# Fitting a minibinder to a helical face of tryptophan 2,3-dioxygenase

The surface covered by this binder was a long, mostly helical face of tryptophan 2,3-dioxygenase from Bacteroidota. Aromatic and aliphatic side chains ran down its middle, acidic ones lay along it, and a loop carrying an arginine marked one end.

The target sequence was: MTRETLPEAVYKKIVLLEEKFKASGQDLSSYLEGLLHADYMSYWDYINLDTLLSIQQPRTSFKDEKIFIVYHQITELYFNLILWEMEQISAETCSSGAFSAGKTAAHPSLL

The starting minibinder, with 63 residues in three helices, was: MLELLLDILAEVSDDRFYRKLHRRIVRHLREQGDPEDLAFFDEVGDIYQRRKARVLALAERVL

Folding the sequences together gives this model.
Amino acid sequence: MTRETLPEAVYKKIVLLEEKFKASGQDLSSYLEGLLHADYMSYWDYINLDTLLSIQQPRTSFKDEKIFIVYHQITELYFNLILWEMEQISAETCSSGAFSAGKTAAHPSLL
Amino acid sequence: MLELLLDILAEVSDDRFYRKLHRRIVRHLREQGDPEDLAFFDEVGDIYQRRKARVLALAERVL
């Protein structure tokens, strides 16, 4: 199976791609190896980076408003992580009922 | 586990960058003369600070 020849149309496109990559100082073989291992695409998909970078919607024409939005998004993710960790800690000790309110207070909508 | 949570709390507790950023946007909005936008960003700041204070207070009670 691996000994079968590539379709002519695919081979010709690979040759054109190699010429294009060489013209820009890049190595097509290295790029293709990256795709085969898919580590970069796995990362991108794993953290939903396309979505994450697309949800900043400025209200004004002030260019630095994007910094404000992104900073709030970063810190709100930190709040969510902190609350999630505290919920795990509370679950470990919650059998005594000492901090059962932590589960309710940890919900983002209740802040 | 606990050390990572404390590191995250330290990152969240530092207000210096946020105060500079909020001051810049408020100054810009005053120069543009849109009072609804100015009121909006003041409210966002207030809500954010209240949320942050509650997260930090809850963390102090757990830790």

All structures and outcomes here came from computer prediction rather than measurement, so real binding may differ. Each mutant was compared with the parent sequence, meaning the best design up to that point. Edited residues always belonged to the binder.

## 1. Positions 48 and 51

We begin in the third helix, with tyrosine 48 to isoleucine and arginine 51 to tryptophan. The tyrosine had rested against target His72, Thr75 and Phe79, while the arginine formed a salt bridge with Glu76 and touched Leu111.

Predicted affinity was lower, and both edits were dropped. Ile48 reached only target His72; Trp51 hydrogen-bonded to Glu76 and lay against Phe79 and Leu83. The new packing probably could not repay the loss of a broad ring and a charge pair.

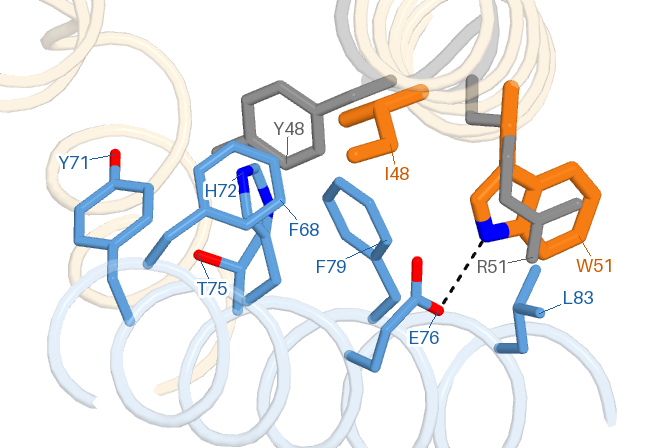
Arginine 51 to tryptophan and tyrosine 48 to isoleucine, with old side chains gray, new ones orange, and target residues including His72, Glu76 and Phe79 blue. The close-ups each come from a single predicted structure, whose polar contacts are dashed; the text follows the consensus of the predictions, so the two can differ.

## 2. Positions 41 and 48

This mutant combined phenylalanine 41 to tryptophan with tyrosine 48 to arginine. The phenylalanine had touched target Arg59, Thr60, Glu65 and Phe68, and the tyrosine had spanned His72, Thr75 and Phe79.

The modelled interface deteriorated, so the parent sequence stayed. Trp41 retained only target Glu65 and Phe68, Arg48 only His72, and salt bridges to target Arg59 and Asp64 disappeared. Either replacement may have fitted its site poorly.

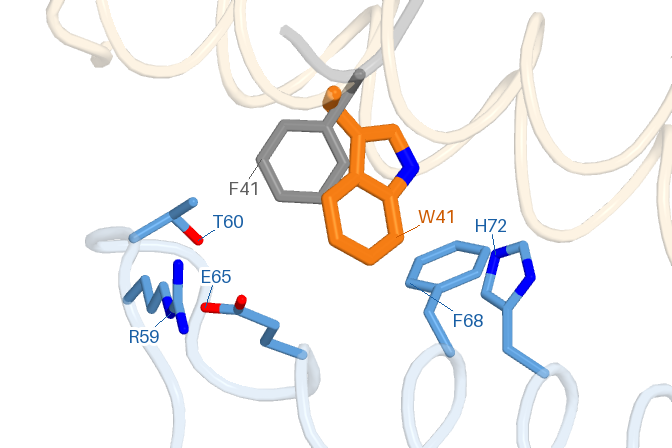
Phenylalanine 41 to tryptophan, beside target Arg59, Thr60, Glu65 and Phe68.

## 3. Positions 8 and 40

Next came isoleucine 8 to tryptophan and phenylalanine 40 to glutamine. The isoleucine, in the first helix, had met target Tyr78, Leu81 and Ile82; the phenylalanine, in the third, had leaned on Arg59.

Predicted affinity was about the same, and neither edit was kept. Trp8 touched and hydrogen-bonded to target Tyr78, while Gln40 had no lasting partner. New contacts from binder Leu2 to target Glu85, Met86 and Ile89 may have offset the losses.

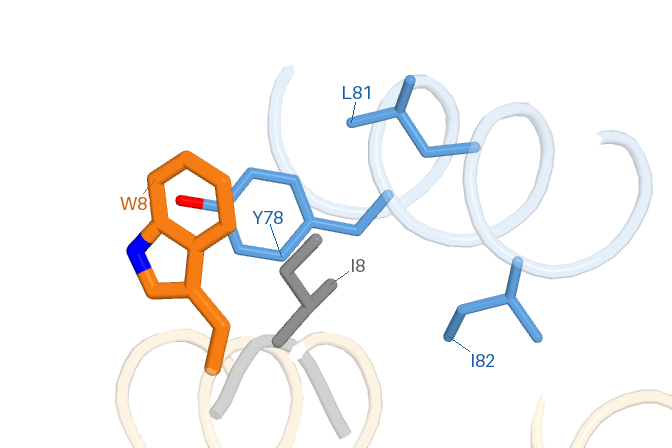
Isoleucine 8 to tryptophan, with target Tyr78, Leu81 and Ile82.

## 4. Positions 21 and 59

Here the edits were leucine 21 to valine and alanine 59 to isoleucine. From the second helix, the leucine had contacted target Ile67, Phe68 and Tyr71; from the third, the alanine had just grazed Met86.

The pair was computed to be unfavorable and was discarded. Val21 lost target Tyr71, and binder Ile59 settled against target Ile82, which binder Leu9 no longer touched. Bulk replacing the alanine may have disturbed neighbouring packing.

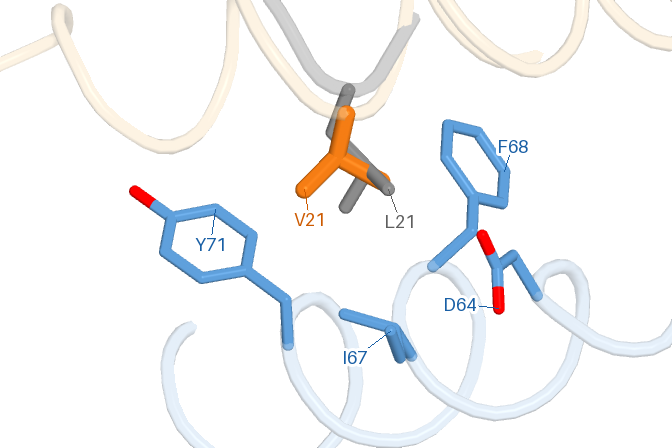
Leucine 21 to valine, near target Ile67, Phe68 and Tyr71.

## 5. Positions 5 and 58

Two leucines changed together: leucine 5 to arginine and leucine 58 to methionine. The former, in the first helix, had lain against target Ile82 and Glu85, and the latter, in the third, against Met86, Phe99 and Ala105.

This mutant was expected to be a far weaker binder and went no further. Arg5 gained a salt bridge to target Glu85 and touched Ile89, but left Ile82. Met58 met target Leu83 and Met86, giving up Phe99 and Ala105. The lost hydrophobic contacts likely outweighed the new charge pair.

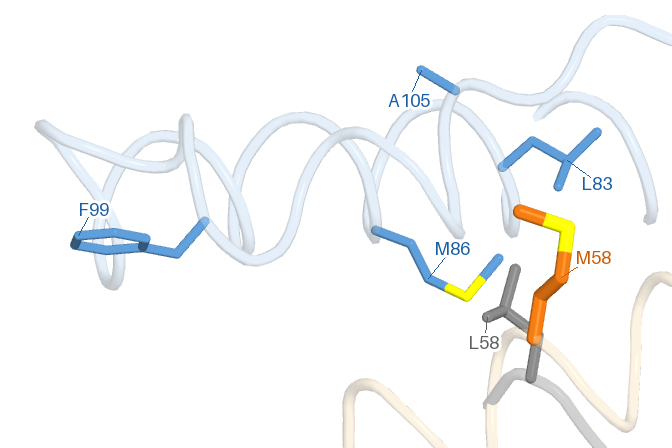
Leucine 58 to methionine, with target Leu83, Met86, Phe99 and Ala105.

## 6. Positions 5 and 51

Leucine 5 to glutamate was paired with arginine 51 to histidine. The leucine had touched target Ile82 and Glu85, and the arginine had paired with Glu76 and touched Leu111.

These edits were predicted to diminish binding and were set aside. Glu5 lost target Ile82 and put a negative charge beside Glu85. His51 touched target Phe79 but offered Glu76 only a hydrogen bond. Added repulsion and lost attraction plausibly both contributed.

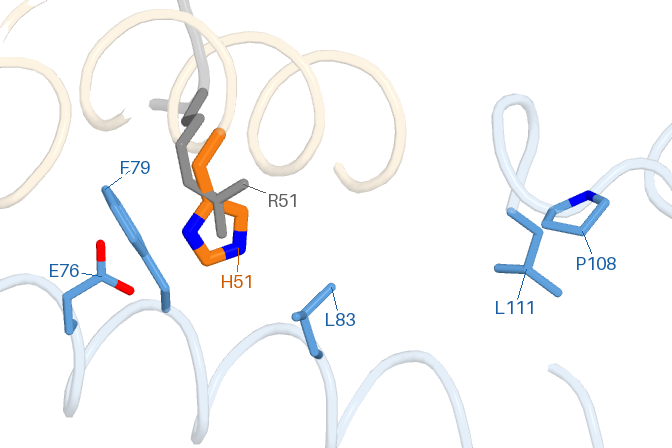
Arginine 51 to histidine, near target Glu76, Phe79 and Leu111.

## 7. Positions 21 and 37

The next mutant carried leucine 21 to isoleucine and aspartate 37 to asparagine. The leucine had covered target Ile67, Phe68 and Tyr71; the aspartate, early in the third helix, had formed a salt bridge with Arg59 and touched Thr60.

The modelled interface held level, and the parent sequence remained. Ile21 kept the same partners, while Asn37 hydrogen-bonded to target Arg59 and stayed on Thr60. That particular salt bridge therefore seemed dispensable.

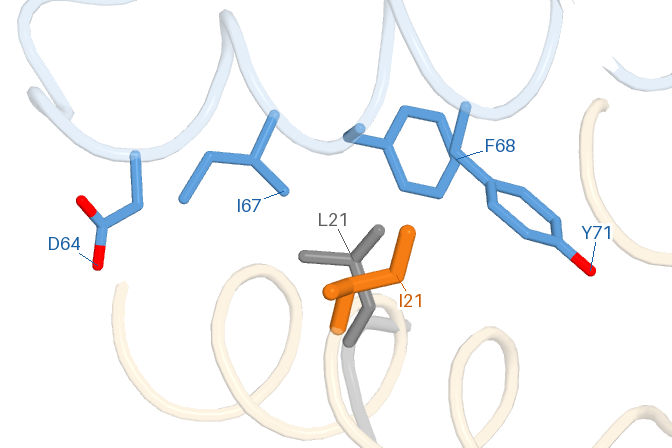
Leucine 21 to isoleucine, beside target Ile67, Phe68 and Tyr71.

## 8. Positions 25 and 41

Isoleucine 25 to valine, in the second helix, accompanied phenylalanine 41 to tyrosine. Both old residues had touched target Glu65 and Phe68, with the isoleucine also reaching Phe62 and the phenylalanine Arg59 and Thr60.

The combination was computed to be roughly neutral and was not adopted. Val25 retained only target Phe62. Tyr41 stayed against target Thr60, Glu65 and Phe68, and its hydrogen bonds to the first two perhaps balanced the thinner packing nearby.

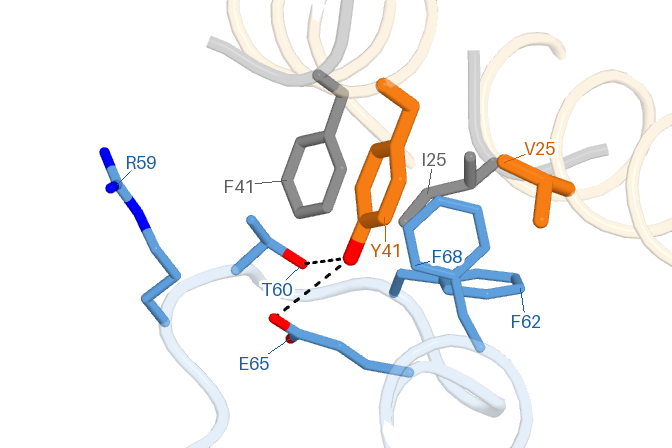
Phenylalanine 41 to tyrosine and isoleucine 25 to valine, with target Thr60, Phe62, Glu65 and Phe68.

## 9. Positions 18 and 41

Then came tyrosine 18 to glutamine and phenylalanine 41 to arginine. The second-helix tyrosine had nestled among target Phe68, Tyr71 and His72, hydrogen-bonding to the histidine. The phenylalanine had spanned target Arg59, Thr60, Glu65 and Phe68.

Predicted affinity was much lower, and the mutant was dropped. Gln18 touched only target Tyr71 and Arg41 only Phe68, while binder Asp37 lost its salt bridge. Flexible polar chains were probably poor substitutes for rings on this aromatic patch.

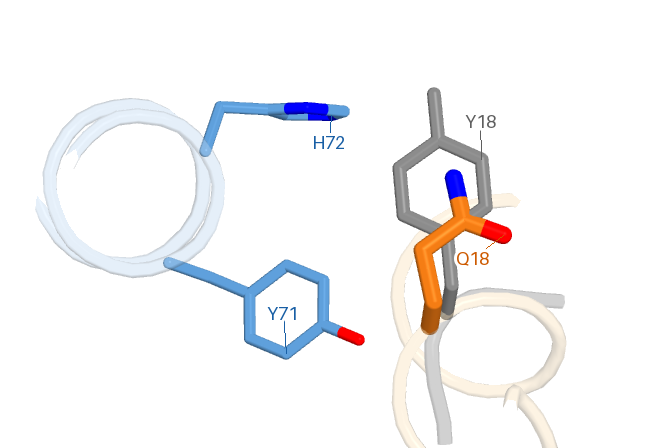
Tyrosine 18 to glutamine near target Tyr71 and His72, with the old binder overlaid on the new pose.

## 10. Positions 21 and 55

This mutant joined leucine 21 to tyrosine with valine 55 to alanine. The leucine had contacted target Ile67, Phe68 and Tyr71, and the third-helix valine Phe79 and Ile82.

Little changed in predicted affinity, so the parent sequence stood. Tyr21 kept only target Ile67, Ala55 touched Phe79 and Leu111, and binder Leu4 picked up target Trp84 and Glu85. The interface apparently absorbed these edits by redistributing its contacts.

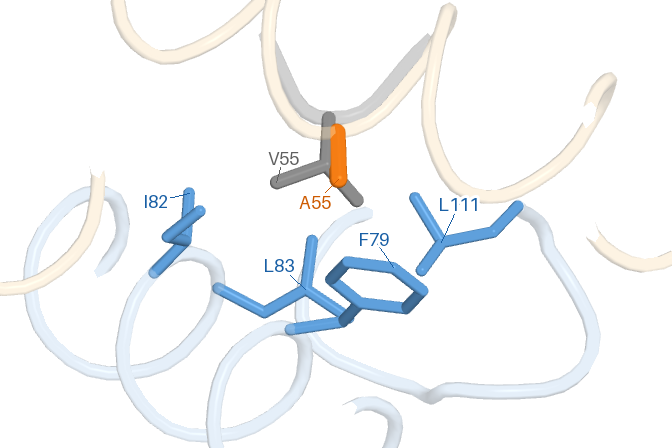
Valine 55 to alanine, with target Phe79, Ile82 and Leu111.

## 11. Positions 40 and 59

Both edits lay in the third helix: phenylalanine 40 to leucine and alanine 59 to tyrosine. The phenylalanine had rested on target Arg59, and the alanine had brushed Met86.

A weaker binder was expected, and neither edit survived. Leu40 still met target Arg59, and binder Tyr59 pressed against target Met86, but the second helix shed contacts with target Glu65, Phe68 and Tyr71. Enlarging the alanine may again have unsettled the bundle, though its effect was not isolated.

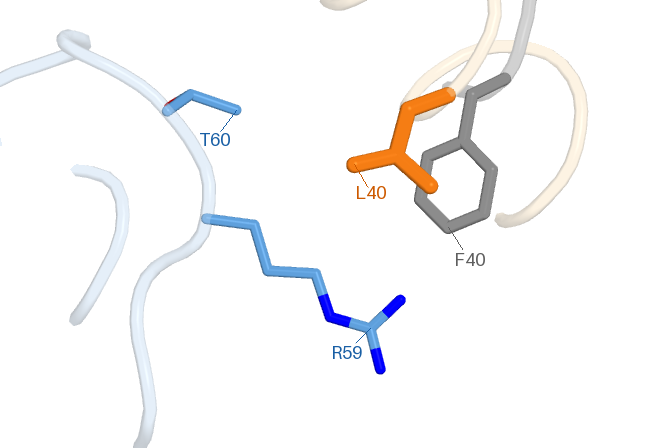
Phenylalanine 40 to leucine, beside target Arg59 and Thr60.

## 12. Positions 9 and 41

Leucine 9 to tyrosine came with phenylalanine 41 to histidine. The first-helix leucine had sat on target Ile82, and the phenylalanine among Arg59, Thr60, Glu65 and Phe68.

The modelled interface deteriorated, leaving the parent sequence in place. Tyr9 scarcely reached target Ile82, and His41 kept only Glu65 and Phe68. Poorer hydrophobic coverage at either site could have been responsible.

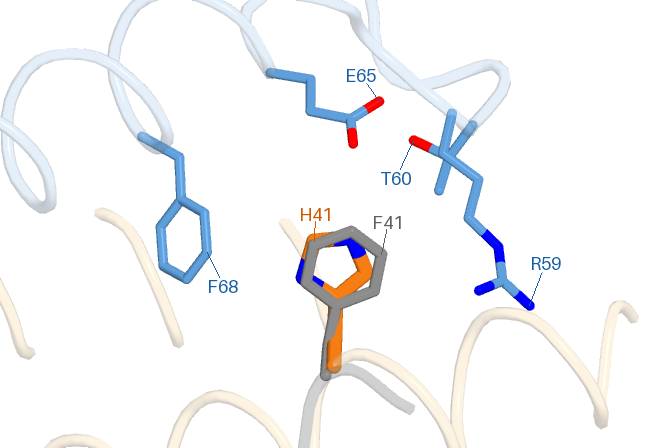
Phenylalanine 41 to histidine, with target Arg59, Thr60, Glu65 and Phe68.

## 13. Positions 5 and 14

The edits here were leucine 5 to isoleucine and aspartate 14 to isoleucine. The leucine had contacted target Ile82 and Glu85; the aspartate, in the loop after the first helix, had lightly touched Tyr71.

Together they were predicted to diminish binding sharply and were discarded. Ile5 kept only target Glu85, while the backbone of Ile14 hydrogen-bonded to Tyr71. All three replacements of binder Leu5 had lost target Ile82, suggesting that this contact mattered, although the loop may also have suffered without its aspartate.

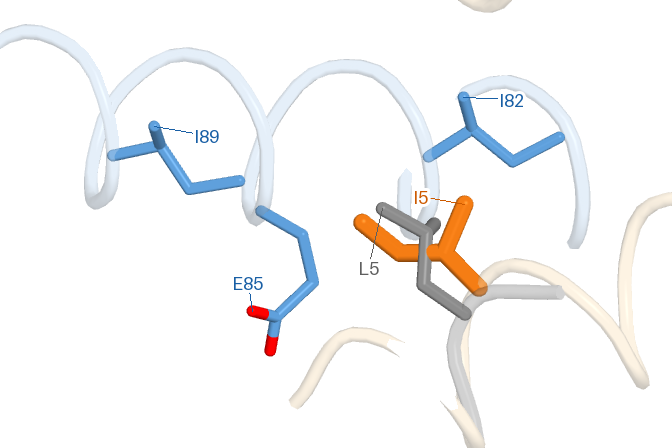
Leucine 5 to isoleucine, near target Ile82, Glu85 and Ile89.

## 14. Positions 22 and 29

In the second helix, histidine 22 to tryptophan was combined with leucine 29 to histidine. The original histidine had lain against target Phe68, and the leucine had skimmed Thr60.

Predicted affinity was higher, and this mutant became the parent sequence. Trp22 only grazed target Phe68, but binder His29 and Phe41 both gained target Phe62. Binder Phe40 reached target Thr60, and binder Tyr48 hydrogen-bonded to target Tyr71, while some second-helix contacts vanished. Better enclosure of target Phe62 may have helped, but neither edit could be credited alone.

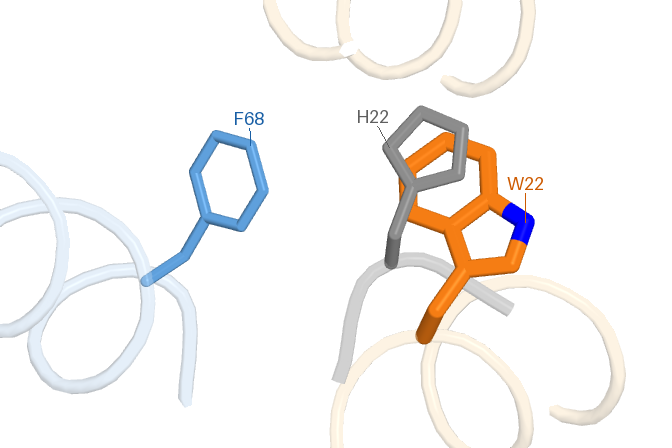
Histidine 22 to tryptophan, beside target Phe68.

## 15. Positions 28 and 55

Histidine 28 to phenylalanine and valine 55 to tryptophan followed. In this parent sequence, the second-helix histidine had touched target Phe62, and the valine Phe79, Ile82 and Leu83.

The pair was computed to be unfavorable and was not retained. Phe28 added target Ser61 and Trp55 kept the valine's partners, so their own contacts did not explain the result. Binder Arg51 lost its packing against target Glu76, possibly through crowding by the nearby tryptophan.

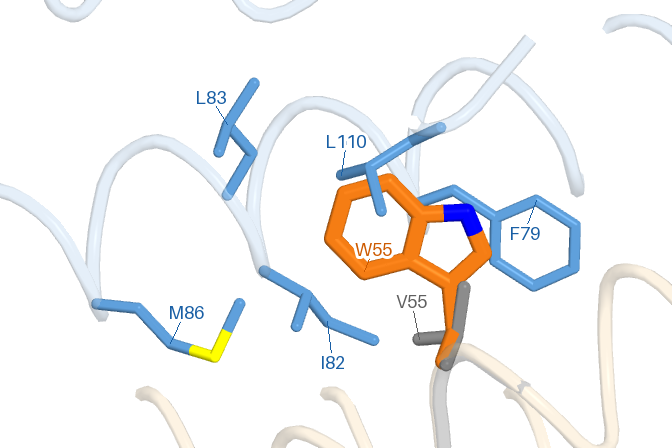
Valine 55 to tryptophan near target Phe79, Ile82 and Leu83, with the old binder overlaid on the new pose.

## 16. Positions 8 and 48

This mutant carried isoleucine 8 to leucine and tyrosine 48 to phenylalanine. The isoleucine had met target Tyr78, Leu81 and Ile82. The tyrosine had covered target Tyr71, His72, Thr75 and Phe79, with a hydrogen bond to Tyr71.

The edits were predicted to boost binding, and both entered the parent sequence. Each new residue kept its predecessor's packing partners, while binder Leu4 gained target Glu85 and binder Leu5 gained target Ile89. The ring at position 48 seemed to matter more than its hydroxyl, and the first helix may have seated more closely.

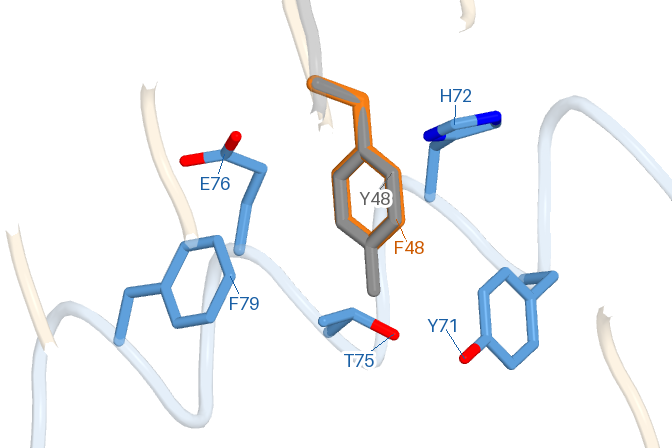
Tyrosine 48 to phenylalanine near target Tyr71, His72, Thr75 and Phe79, with the old binder overlaid on the new pose.

## 17. Positions 1 and 31

Methionine 1 to serine was paired with glutamate 31 to aspartate. The terminal methionine had lain across target Gln88, Ile89 and Glu92; the second-helix glutamate had no consistent target partner.

Binding was expected to be about as strong, and the parent sequence stayed. Ser1 exchanged that packing for a backbone hydrogen bond to target Glu85, and Asp31 remained unengaged. A flexible chain end perhaps contributed little either way.

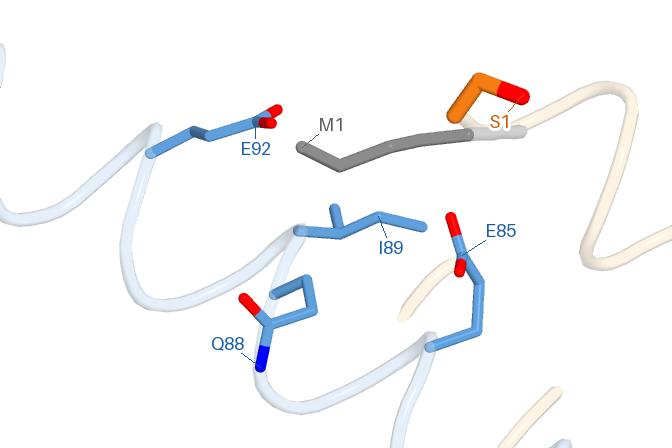
Methionine 1 to serine, with target Glu85, Gln88, Ile89 and Glu92.

## 18. Positions 1 and 61

Methionine 1 to histidine came with arginine 61 to leucine. The methionine had touched target Gln88, Ile89 and Glu92, while the third-helix arginine made no lasting target contact.

Predicted affinity was essentially unchanged, and neither edit was kept. His1 touched target Glu85, Gln88 and Ile89, hydrogen-bonding to the glutamate, and binder Leu61 stayed off the interface. Both positions appeared tolerant.

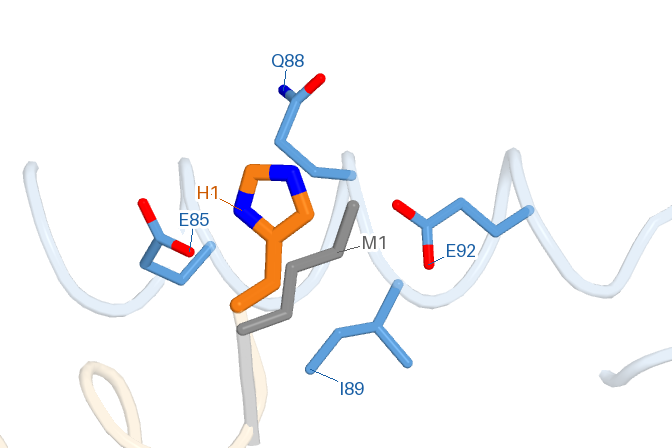
Methionine 1 to histidine, with target Glu85, Gln88, Ile89 and Glu92.

## The resulting design

The best design was mutant 16, carrying isoleucine 8 to leucine, histidine 22 to tryptophan, leucine 29 to histidine and tyrosine 48 to phenylalanine. Its interface was modelled with confidence, and it was expected to be a far stronger binder than the starting design.

Its sequence was: MLELLLDLLAEVSDDRFYRKLWRRIVRHHREQGDPEDLAFFDEVGDIFQRRKARVLALAERVL

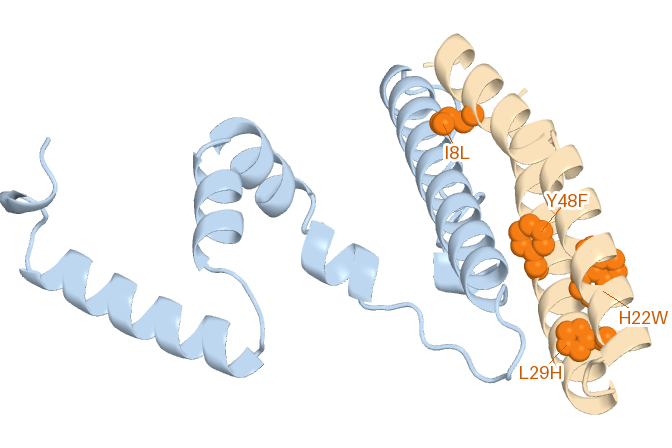
The whole final complex, with the target pale blue, the binder pale orange, and side chains that differ from the start as orange spheres.

## What this target wanted from a binder

Since edits came in pairs, the lessons for single positions remained inferences. Along the middle of the site, the predictions favored aromatic rings on the binder: tyrosine at 18 against target Tyr71 and His72, phenylalanine or tyrosine at 41 between target Thr60 and Phe68, and phenylalanine at 48 stretching from target Tyr71 to Phe79. Binder Trp22 and His29 were favored together, beside target Phe68 and Phe62.

Around target Ile82, the predictions favored leucines at binder positions 5, 8 and 9, with small side chains at 55 and 59. They also favored keeping binder Leu58 against target Met86 and binder Arg51 paired with target Glu76. Binder positions 1, 31, 37 and 61 tolerated the edits tried.

The predictions argued against charge or beta-branching at binder position 5, bulk at 55 or 59, and giving up the phenylalanine or tyrosine rings at 18, 41 and 48. Overall, they favored preserving well-fitted hydrophobic packing over trading it for a new hydrogen bond or salt bridge.